The target is 5-formyltetrahydrofolate cyclo-ligase from Oscillospiraceae, or possibly one domain of it: MSSRELTGQQKKALRTEMMHLRREMPFAVRAAADHAIADAVLASPEYAAAKQVFAYVSMPHEVGTRELLARMLADGKTVGLPVCEMQTHTMLFYRLDSMTELVSGAYRIPVPPVSPERLLHPAADTLMLVPMLAFDGDGYRLGAGGGYYDRYLAANRVQTIGICYAACRQAQLPHDEYDRTLTCCVTEQKREDFYGRSE

The starting nanobody, numbered sequentially along its chain: QVQLVESGGGLVQAEGSLRLSCLVSGDTFSNYNMGWYRQAPGKQREFVARINYFGSTDYADSVRGRFTISKDNSKKTLYLQMGSLQPEDTAVYYCRLNANYIYWGQGTQVTVSS

Backbone model:
């Protein structure tokens, strides 16, 4: 079994563990955490500097974003949501003008209306909110396994804030040369900046 | 493709000063968290100083008050101003960058004689 196959198996096992942990969180605890994370994102200097925010519509296992999205739209930010191409593992971001515009996309994932006029490109004033199932102190993250954010970050320079529950922090995540790092994250407990570790 | 090139090391007498530079070459310089690390002979590499995207700094206790980290975004350069140098500061100093990928420089030797 190759080193890459072993890393993939470790990531798969950890995703299962993180999904279980999230299922066991009481609803009230998750709701409070989601609200606290939204407050922390909105209070961040990255958000204050951004005119454009690339976010996501949360799946049930992710940190909830519907409150956060509504608040960013109310603040007048340009909000982009990802539409993924499964065959190529690529993401493009499309403008959301209102929460009522969300329609059913692939695999019942809510998406904004897709049209060339709504296509957004990353810019110096773009902030990307990155969902994480887990993360470590070096800034590596565990995502859903499609590699969409790692591919995007390899091709685009954009300011990021990772979003995760505090309980999902790990001592060290498995990674390879294709995994990208984030520069900071927010949990319901604190903000953390990532510089990498000694050694 | 990002590369880090450290410079400014050398031999200096105790209580002297040096200024290290780390030039970041490649694509655009922005949104980077950076730091200085060092490795003395026979020891593990250790944290010295770090600076985040917004300019917030932190230092190892052994250098706090003697070393100052700074950056110049227009020159794509990270600096470490080292004062009151002691023989214990002798090490190879490395620049490290988190720009959505972890990069290291080649290192620059600092030698402090008594």
């Amino acid at each position: 079994m190759s080193s890459r196959e072993l890393t993939g198996q470790q990531k798969k096992a950890l995703r299962t563990e993180m999904m279980h942990l999230r299922r066991e969180m009481p609803f009230a605890v998750r709701a409070a955490a989601d609200h606290a994370i939204a407050d922390a994102v909105l209070a961040s200097p990255e958000y204050a500097a951004a005119k454009q925010v690339f976010a996501y519509v949360s799946m049930p296992h992710e940190v909830g974003t519907r409150e956060l999205l509504a608040r960013m739209l109310a603040d007048g930010k340009t909000v982009g949501l990802p539409v993924c191409e499964m065959q190529t593992h690529t993401m493009l971001f499309y403008r959301l003008d209102s929460m009522t515009e969300l329609v059913s996309g692939a695999y019942r994932i809510p998406v904004p209306p897709v049209s060339p006029e709504r296509l957004l490109h990353p810019a110096a004033d773009t902030l990307m909110l990155v969902p994480m199932l887990a993360f470590d102190g070096d800034g590596y993250r565990l995502g859903a396994g499609g590699g969409y954010y790692d591919r995007y970050l390899a091709a685009n320079r954009v300011q990021t804030i990772g979003i995760c529950y505090a309980a999902c922090r790990q001592a060290q995540l498995p990674h390879d040369e294709y995994d990208r790092t984030l520069t900071c994250c927010v949990t319901e407990q604190k903000r953390e900046d990532f510089y990498g570790r000694s050694e | 493709q990002v590369q880090l090139v450290e410079s400014g090391g050398g031999l200096v007498q105790a209580e002297g000063s040096l200024r290290l530079s780390c030039l970041v070459s490649g694509d655009t310089f922005s949104n980077y968290n950076m730091g200085w690390y060092r490795q003395a002979p026979g020891k593990q590499r250790e944290f010295v100083a770090r600076i985040n995207y917004f300019g917030s700094t932190d230092y190892a206790d052994s250098v706090r008050g003697r070393f100052t980290i700074s950056k110049d975004n227009s020159k794509k350069t990270l600096y470490l101003q080292m004062g009151s140098l002691q023989p214990e500061d002798t090490a190879v100093y490395y620049c490290r960058l988190n720009a959505n990928y972890i990069y290291w420089g080649q290192g620059t030797q600092v030698t402090v004689s008594s």

Every structure and outcome here is computed, and none comes from measurement.

The first mutant has asparagine in place of Ser56, which grazes target Tyr195, and proline in place of Ile102, which rests on target Thr181. Here the swaps sharply lower predicted binding, and no reliable pose emerges. Proline removes a backbone NH and may distort CDR3, though this pair alone cannot assign blame.

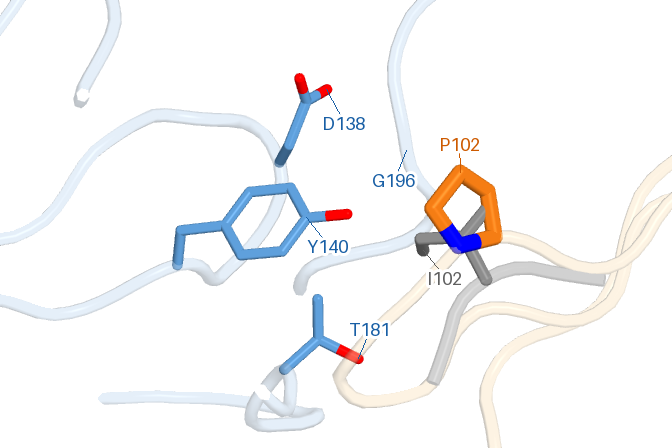
Proline in place of Ile102, overlaid on the parent's pose, with the old side chain gray, the new one orange and target Asp138, Tyr140, Thr181 and Gly196 blue. These views use one predicted model apiece and draw its polar contacts as dashes; only those that persist from model to model count as bonds in the text.

Next come valine in place of Ile51, at the fringe of target Tyr195, and threonine in place of Tyr101. That CDR3 tyrosine lies against target Arg180 and hydrogen-bonds to the target's Glu177 backbone, while its own backbone bonds to Thr181. This mutant is a weaker predicted hit than the parent, with an uncertain pose. Threonine may be too short to reach Glu177.

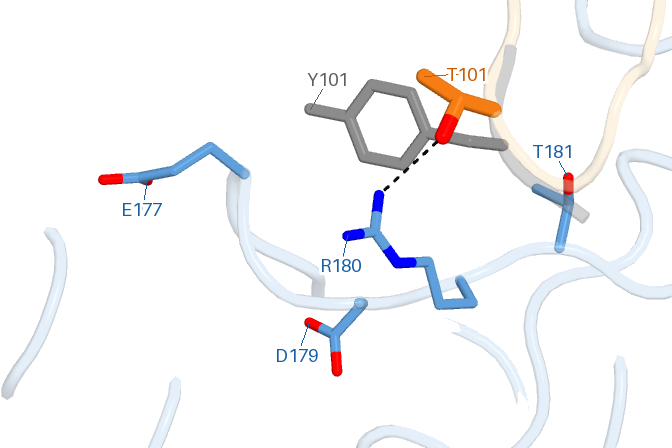
Threonine in place of Tyr101, near target Glu177, Arg180 and Thr181.

Valine in place of Tyr101 is paired with aspartate in place of Asn33, a CDR1 residue that meets target Tyr195 and hydrogen-bonds to the target backbone at Thr183 and Phe194. Under these swaps, modelled affinity moves steeply downward, and the binder cannot be placed with confidence. Aspartate lacks the amide's hydrogen-bond donor and valine lacks tyrosine's reach, so either could be responsible.

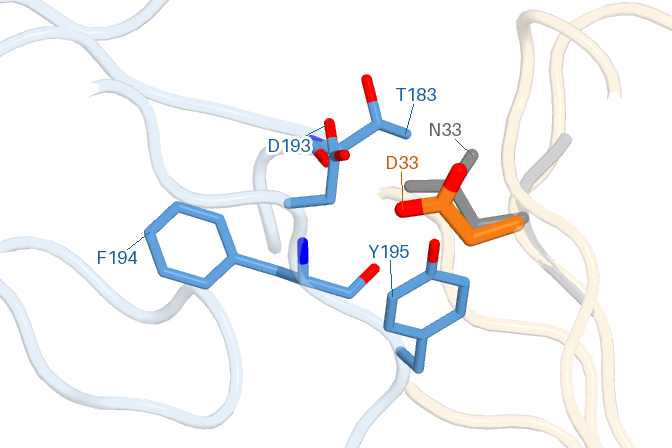
Aspartate in place of Asn33, overlaid on the parent's pose beside target Thr183, Phe194 and Tyr195.

Another mutant has arginine in place of Tyr101 and isoleucine in place of Thr28, a CDR1 residue with no lasting target contact. When these enter the parent, predicted binding improves, and this mutant becomes the parent. Arg101 keeps the tyrosine's contacts despite the like charge of target Arg180, while Ile28 stays unengaged. Binder Phe29 now meets target Arg157, the backbones of binder Asn31 and Asn100 gain bonds to target Gln159 and Thr181 respectively, and binder Tyr53 leaves Gln159. The loops may have settled more favorably, but neither swap can claim that alone.

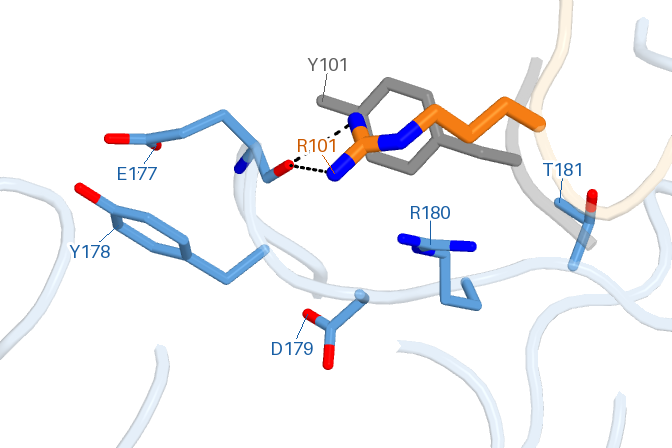
Arginine in place of Tyr101, near target Glu177, Arg180 and Thr181.

In CDR2, leucine in place of Asn52 changes a residue that hydrogen-bonds to target Asp193 and nestles against both it and Tyr195. The swap leaves a much weaker predicted binder with no dependable pose. Leucine is similar in size, so the likely trouble is a carboxylate left facing hydrocarbon instead of a donor.

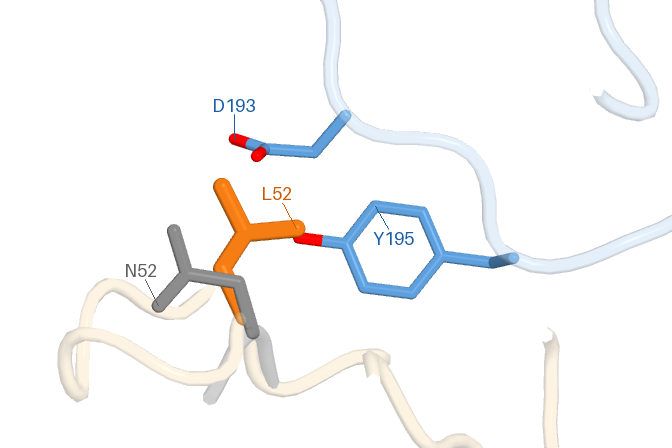
Leucine in place of Asn52, overlaid on the parent's pose beside target Asp193 and Tyr195.

Further along that loop come serine in place of Tyr53, now without a steady partner, and tyrosine in place of Phe54, which leans on Pro45 and Glu46 in a target helix. Here the pair greatly lowers expected binding, and the pose is unresolved. The old contacts do not explain this, although the ring at 53 might support the loop's shape.

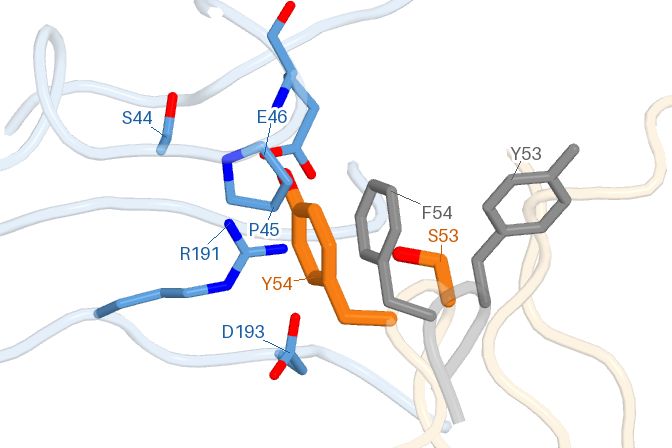
Serine in place of Tyr53 and tyrosine in place of Phe54, overlaid on the parent's pose near target Pro45, Glu46 and Arg191.

Aspartate in place of Gly55 adds a charge at a CDR2 position that holds no target contact. The mutant is a comparable predicted hit to the parent, which stays. Asp55 finds no partner either, and the loop apparently does not need glycine's flexibility.

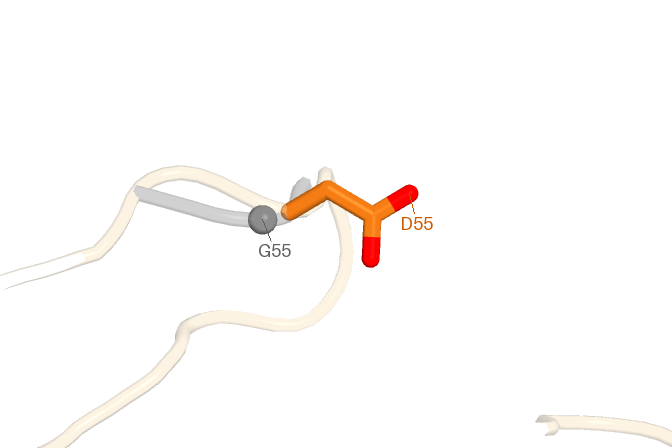
Aspartate in place of Gly55, with no target residue close enough to draw.

Asparagine in place of Ser56 now appears alone, at the edge of target Tyr195. Under this swap, computed affinity hardly moves, and the parent is retained. Asn56 is just as peripheral as serine, which points to Pro102 as the likely problem in the first mutant.

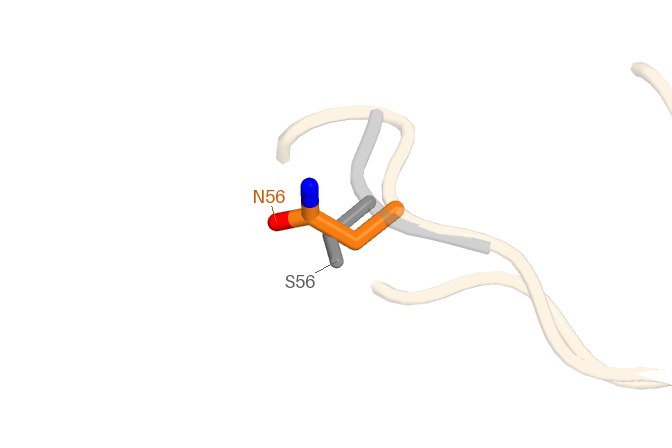
Asparagine in place of Ser56, with no target residue near enough to show.

Proline in place of Ser56 comes with aspartate in place of Asn33, the amide that bonds to the target backbone at Thr183 and Phe194. When both are introduced, predicted binding is severely weakened and no convincing pose remains. Proline could strain CDR2, but both Asp33 mutants fare badly, as one would expect if a carboxylate faced backbone carbonyls.

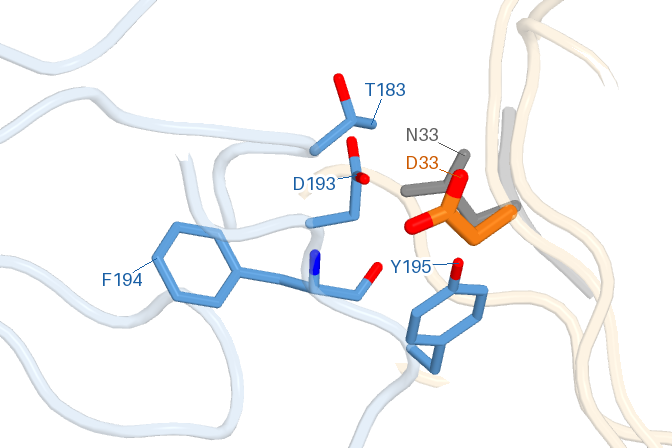
Aspartate in place of Asn33, superposed on the parent's pose near target Thr183, Asp193, Phe194 and Tyr195.

Isoleucine in place of Tyr32, which brushes target Thr183, accompanies leucine in place of Phe54, the ring on target Pro45 and Glu46. The swaps leave an about equally good predicted binder and are not kept. Ile32 makes no steady contact, and Leu54 holds only Pro45. Binder Tyr53 now hydrogen-bonds to target Glu46 and Gln159, perhaps offsetting the reduced packing and the lost bond from binder Asn31 to Gln159.

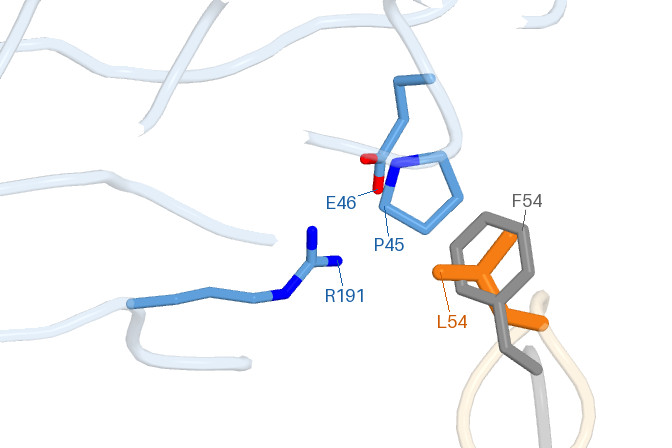
Leucine in place of Phe54, near target Pro45, Glu46 and Arg191.

In CDR3, the next mutant has aspartate in place of Asn98 and valine in place of Asn100. Asn98 hydrogen-bonds to target Thr181 and the backbone of Leu182 and Phe194, while Asn100 grips Thr181 through both main chain and side chain. Here the swaps lower modelled binding drastically, leaving no trustworthy pose. Losing two amide donors probably unravels this network.

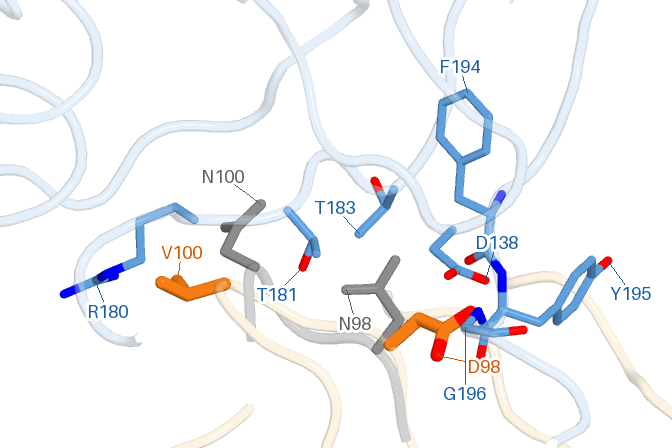
Aspartate in place of Asn98 and valine in place of Asn100, overlaid on the parent's pose near target Thr181, Thr183 and Phe194.

Aspartate in place of Tyr32 and isoleucine in place of Phe54 revisit the positions beside target Thr183 and the Pro45 helix. This is a weaker predicted hit than the parent. Asp32 gains a salt bridge to target Arg157, and binder Tyr53 bonds to target Glu46 and Arg191, but Ile54 scarcely reaches Pro45. Binder Asn31, Tyr37 and Arg96 also lose contacts with target Gln159, Ser198 and Arg197 respectively. The new polar pairs apparently cannot repay those scattered losses.

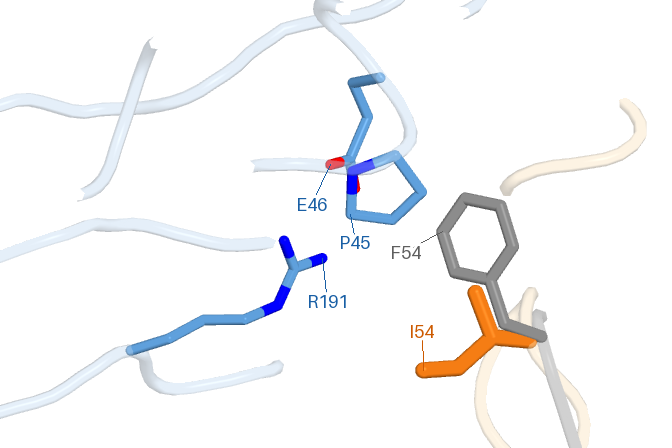
Isoleucine in place of Phe54, near target Pro45, Glu46 and Arg191.

Leucine in place of Met34, which only skims target Tyr195, is combined with tyrosine in place of Arg101, restoring the original residue beside target Glu177 and Arg180. Under this pair, expected affinity falls a long way and the pose becomes uncertain. Arginine may matter in this parent, but tyrosine made similar contacts in the starting design, so the size of the drop is unexplained.

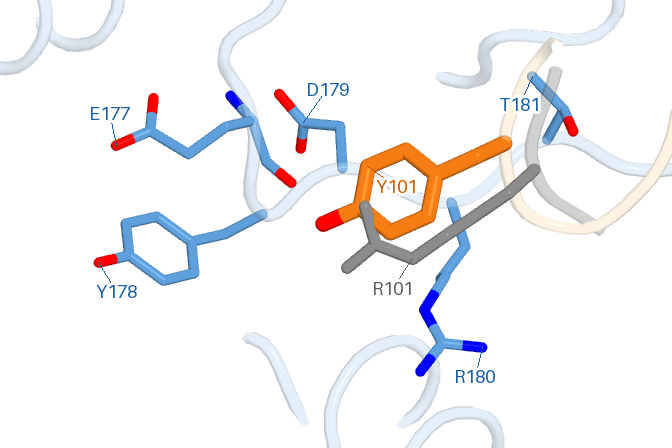
Tyrosine in place of Arg101, overlaid on the parent's pose near target Glu177, Arg180 and Thr181.

Valine in place of Asn98, on its own, changes the side chain that links target Thr181, Leu182 and Phe194. When it is introduced, predicted binding is greatly weakened, with no settled pose. Valine's side chain cannot hydrogen-bond, and together with the Asp98 mutant this suggests that the site needs a neutral amide.

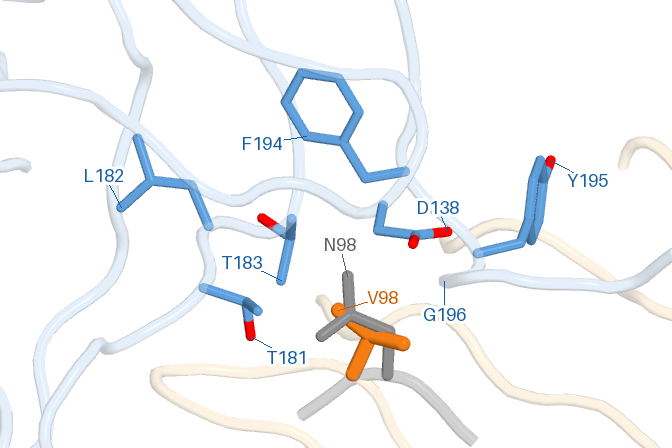
Valine in place of Asn98, near target Thr181, Leu182 and Phe194.

Valine in place of Asn98 then recurs with tyrosine in place of Ala99, which has no regular target partner. The pair leaves a far weaker predicted binder that cannot be reliably positioned. Val98 is enough to account for that, and the neighboring ring offers no evident rescue.

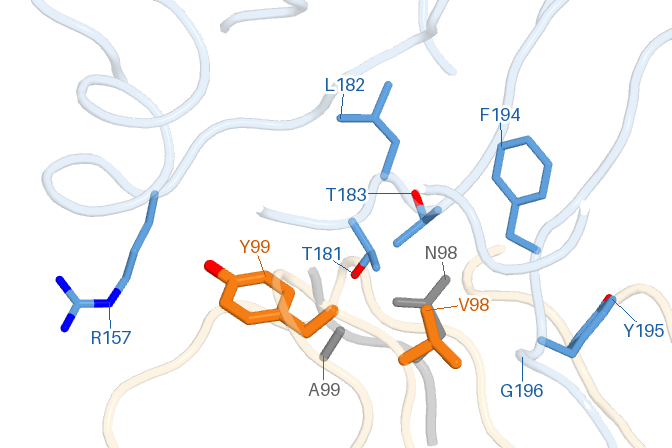
Valine in place of Asn98 and tyrosine in place of Ala99, near target Arg157, Thr181, Thr183 and Phe194.

Two earlier swaps now meet: leucine in place of Met34, on the margin of target Tyr195, and tyrosine in place of Phe54, against target Pro45 and Glu46. Here they raise predicted binding, and the mutant becomes the parent. Tyr54 keeps the ring's packing and adds a hydrogen bond to Glu46, while Leu34 remains marginal and binder Asn31 loses a bond to target Gln159. The hydroxyl is a plausible source of the gain, though it is not isolated. The earlier losses with these swaps probably owe more to their companions, Ser53 and Tyr101, or to those particular combinations.

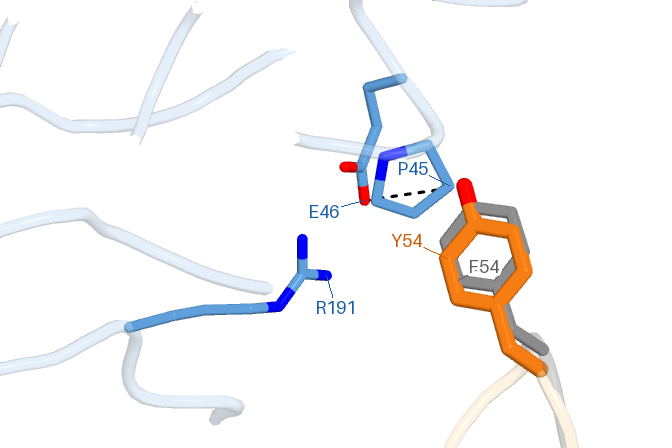
Tyrosine in place of Phe54, near target Pro45, Glu46 and Arg191.

Lysine in place of Asn52, the partner of target Asp193, comes with lysine in place of Arg96, which lies along target Gly196 and Arg197 and bonds to the latter's backbone. This is a much weaker predicted hit than the parent, without a credible pose. Lys52 may be too long despite its complementary charge, and Lys96 lacks arginine's flat, multiple-donor head; either could matter.

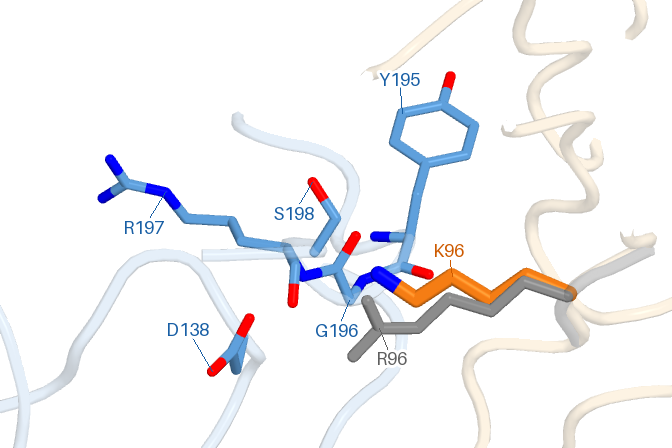
Lysine in place of Arg96, overlaid on the parent's pose near target Asp138, Gly196 and Arg197.

Leucine in place of Ile102 shifts the branch point of the CDR3 side chain resting on target Thr181. Under this swap, modelled affinity moves strongly upward, and it is kept. Leu102 still touches Thr181 but also reaches target Asp138, Tyr140 and Gly196. Binder Tyr37 takes over packing against target Arg197 from binder Arg96, and binder Asn98 gains contact with target Thr183. Branching farther from the backbone probably lets the same volume fill this recess better.

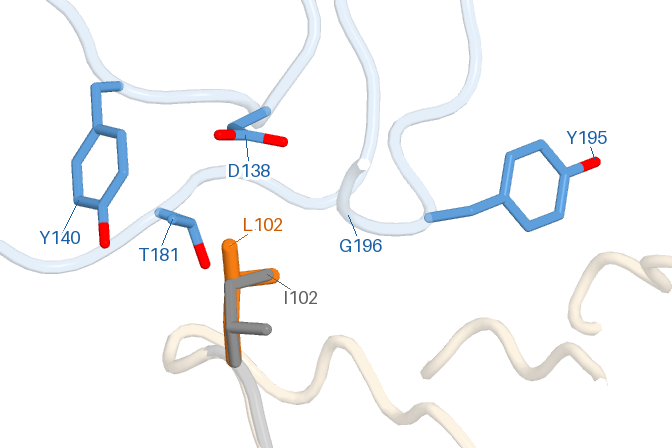
Leucine in place of Ile102, near target Asp138, Tyr140, Thr181 and Gly196.

The best design overall, predicted to bind far better than the start, carries Ile28, Leu34, Tyr54, Arg101 and Leu102: QVQLVESGGGLVQAEGSLRLSCLVSGDIFSNYNLGWYRQAPGKQREFVARINYYGSTDYADSVRGRFTISKDNSKKTLYLQMGSLQPEDTAVYYCRLNANRLYWGQGTQVTVSS

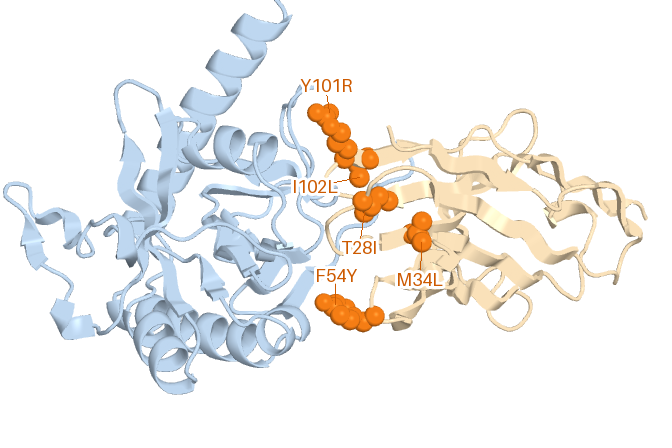
The whole final complex, with the target pale blue, the binder pale orange and side chains that differ from the start as orange spheres.

The predictions favor a binder that hydrogen-bonds to the target along Thr181 to Thr183 and Asp193 to Arg197. On the binder, that means neutral amides at 52 and 98, where single swaps give the clearest evidence, and probably at 33 and 100, with Arg96 and framework Tyr37 retained. Around this polar core they favor leucine at 102 and, less certainly, a long donor such as arginine at 101 and tyrosine at 54 against target Pro45 and Glu46. Binder positions 55 and 56 accept the polar swaps tried, without benefit. The predictions argue against hydrophobic or charged replacements for the core amides and, on the evidence of paired swaps, against proline at 102, short branched residues at 101 and serine at 53.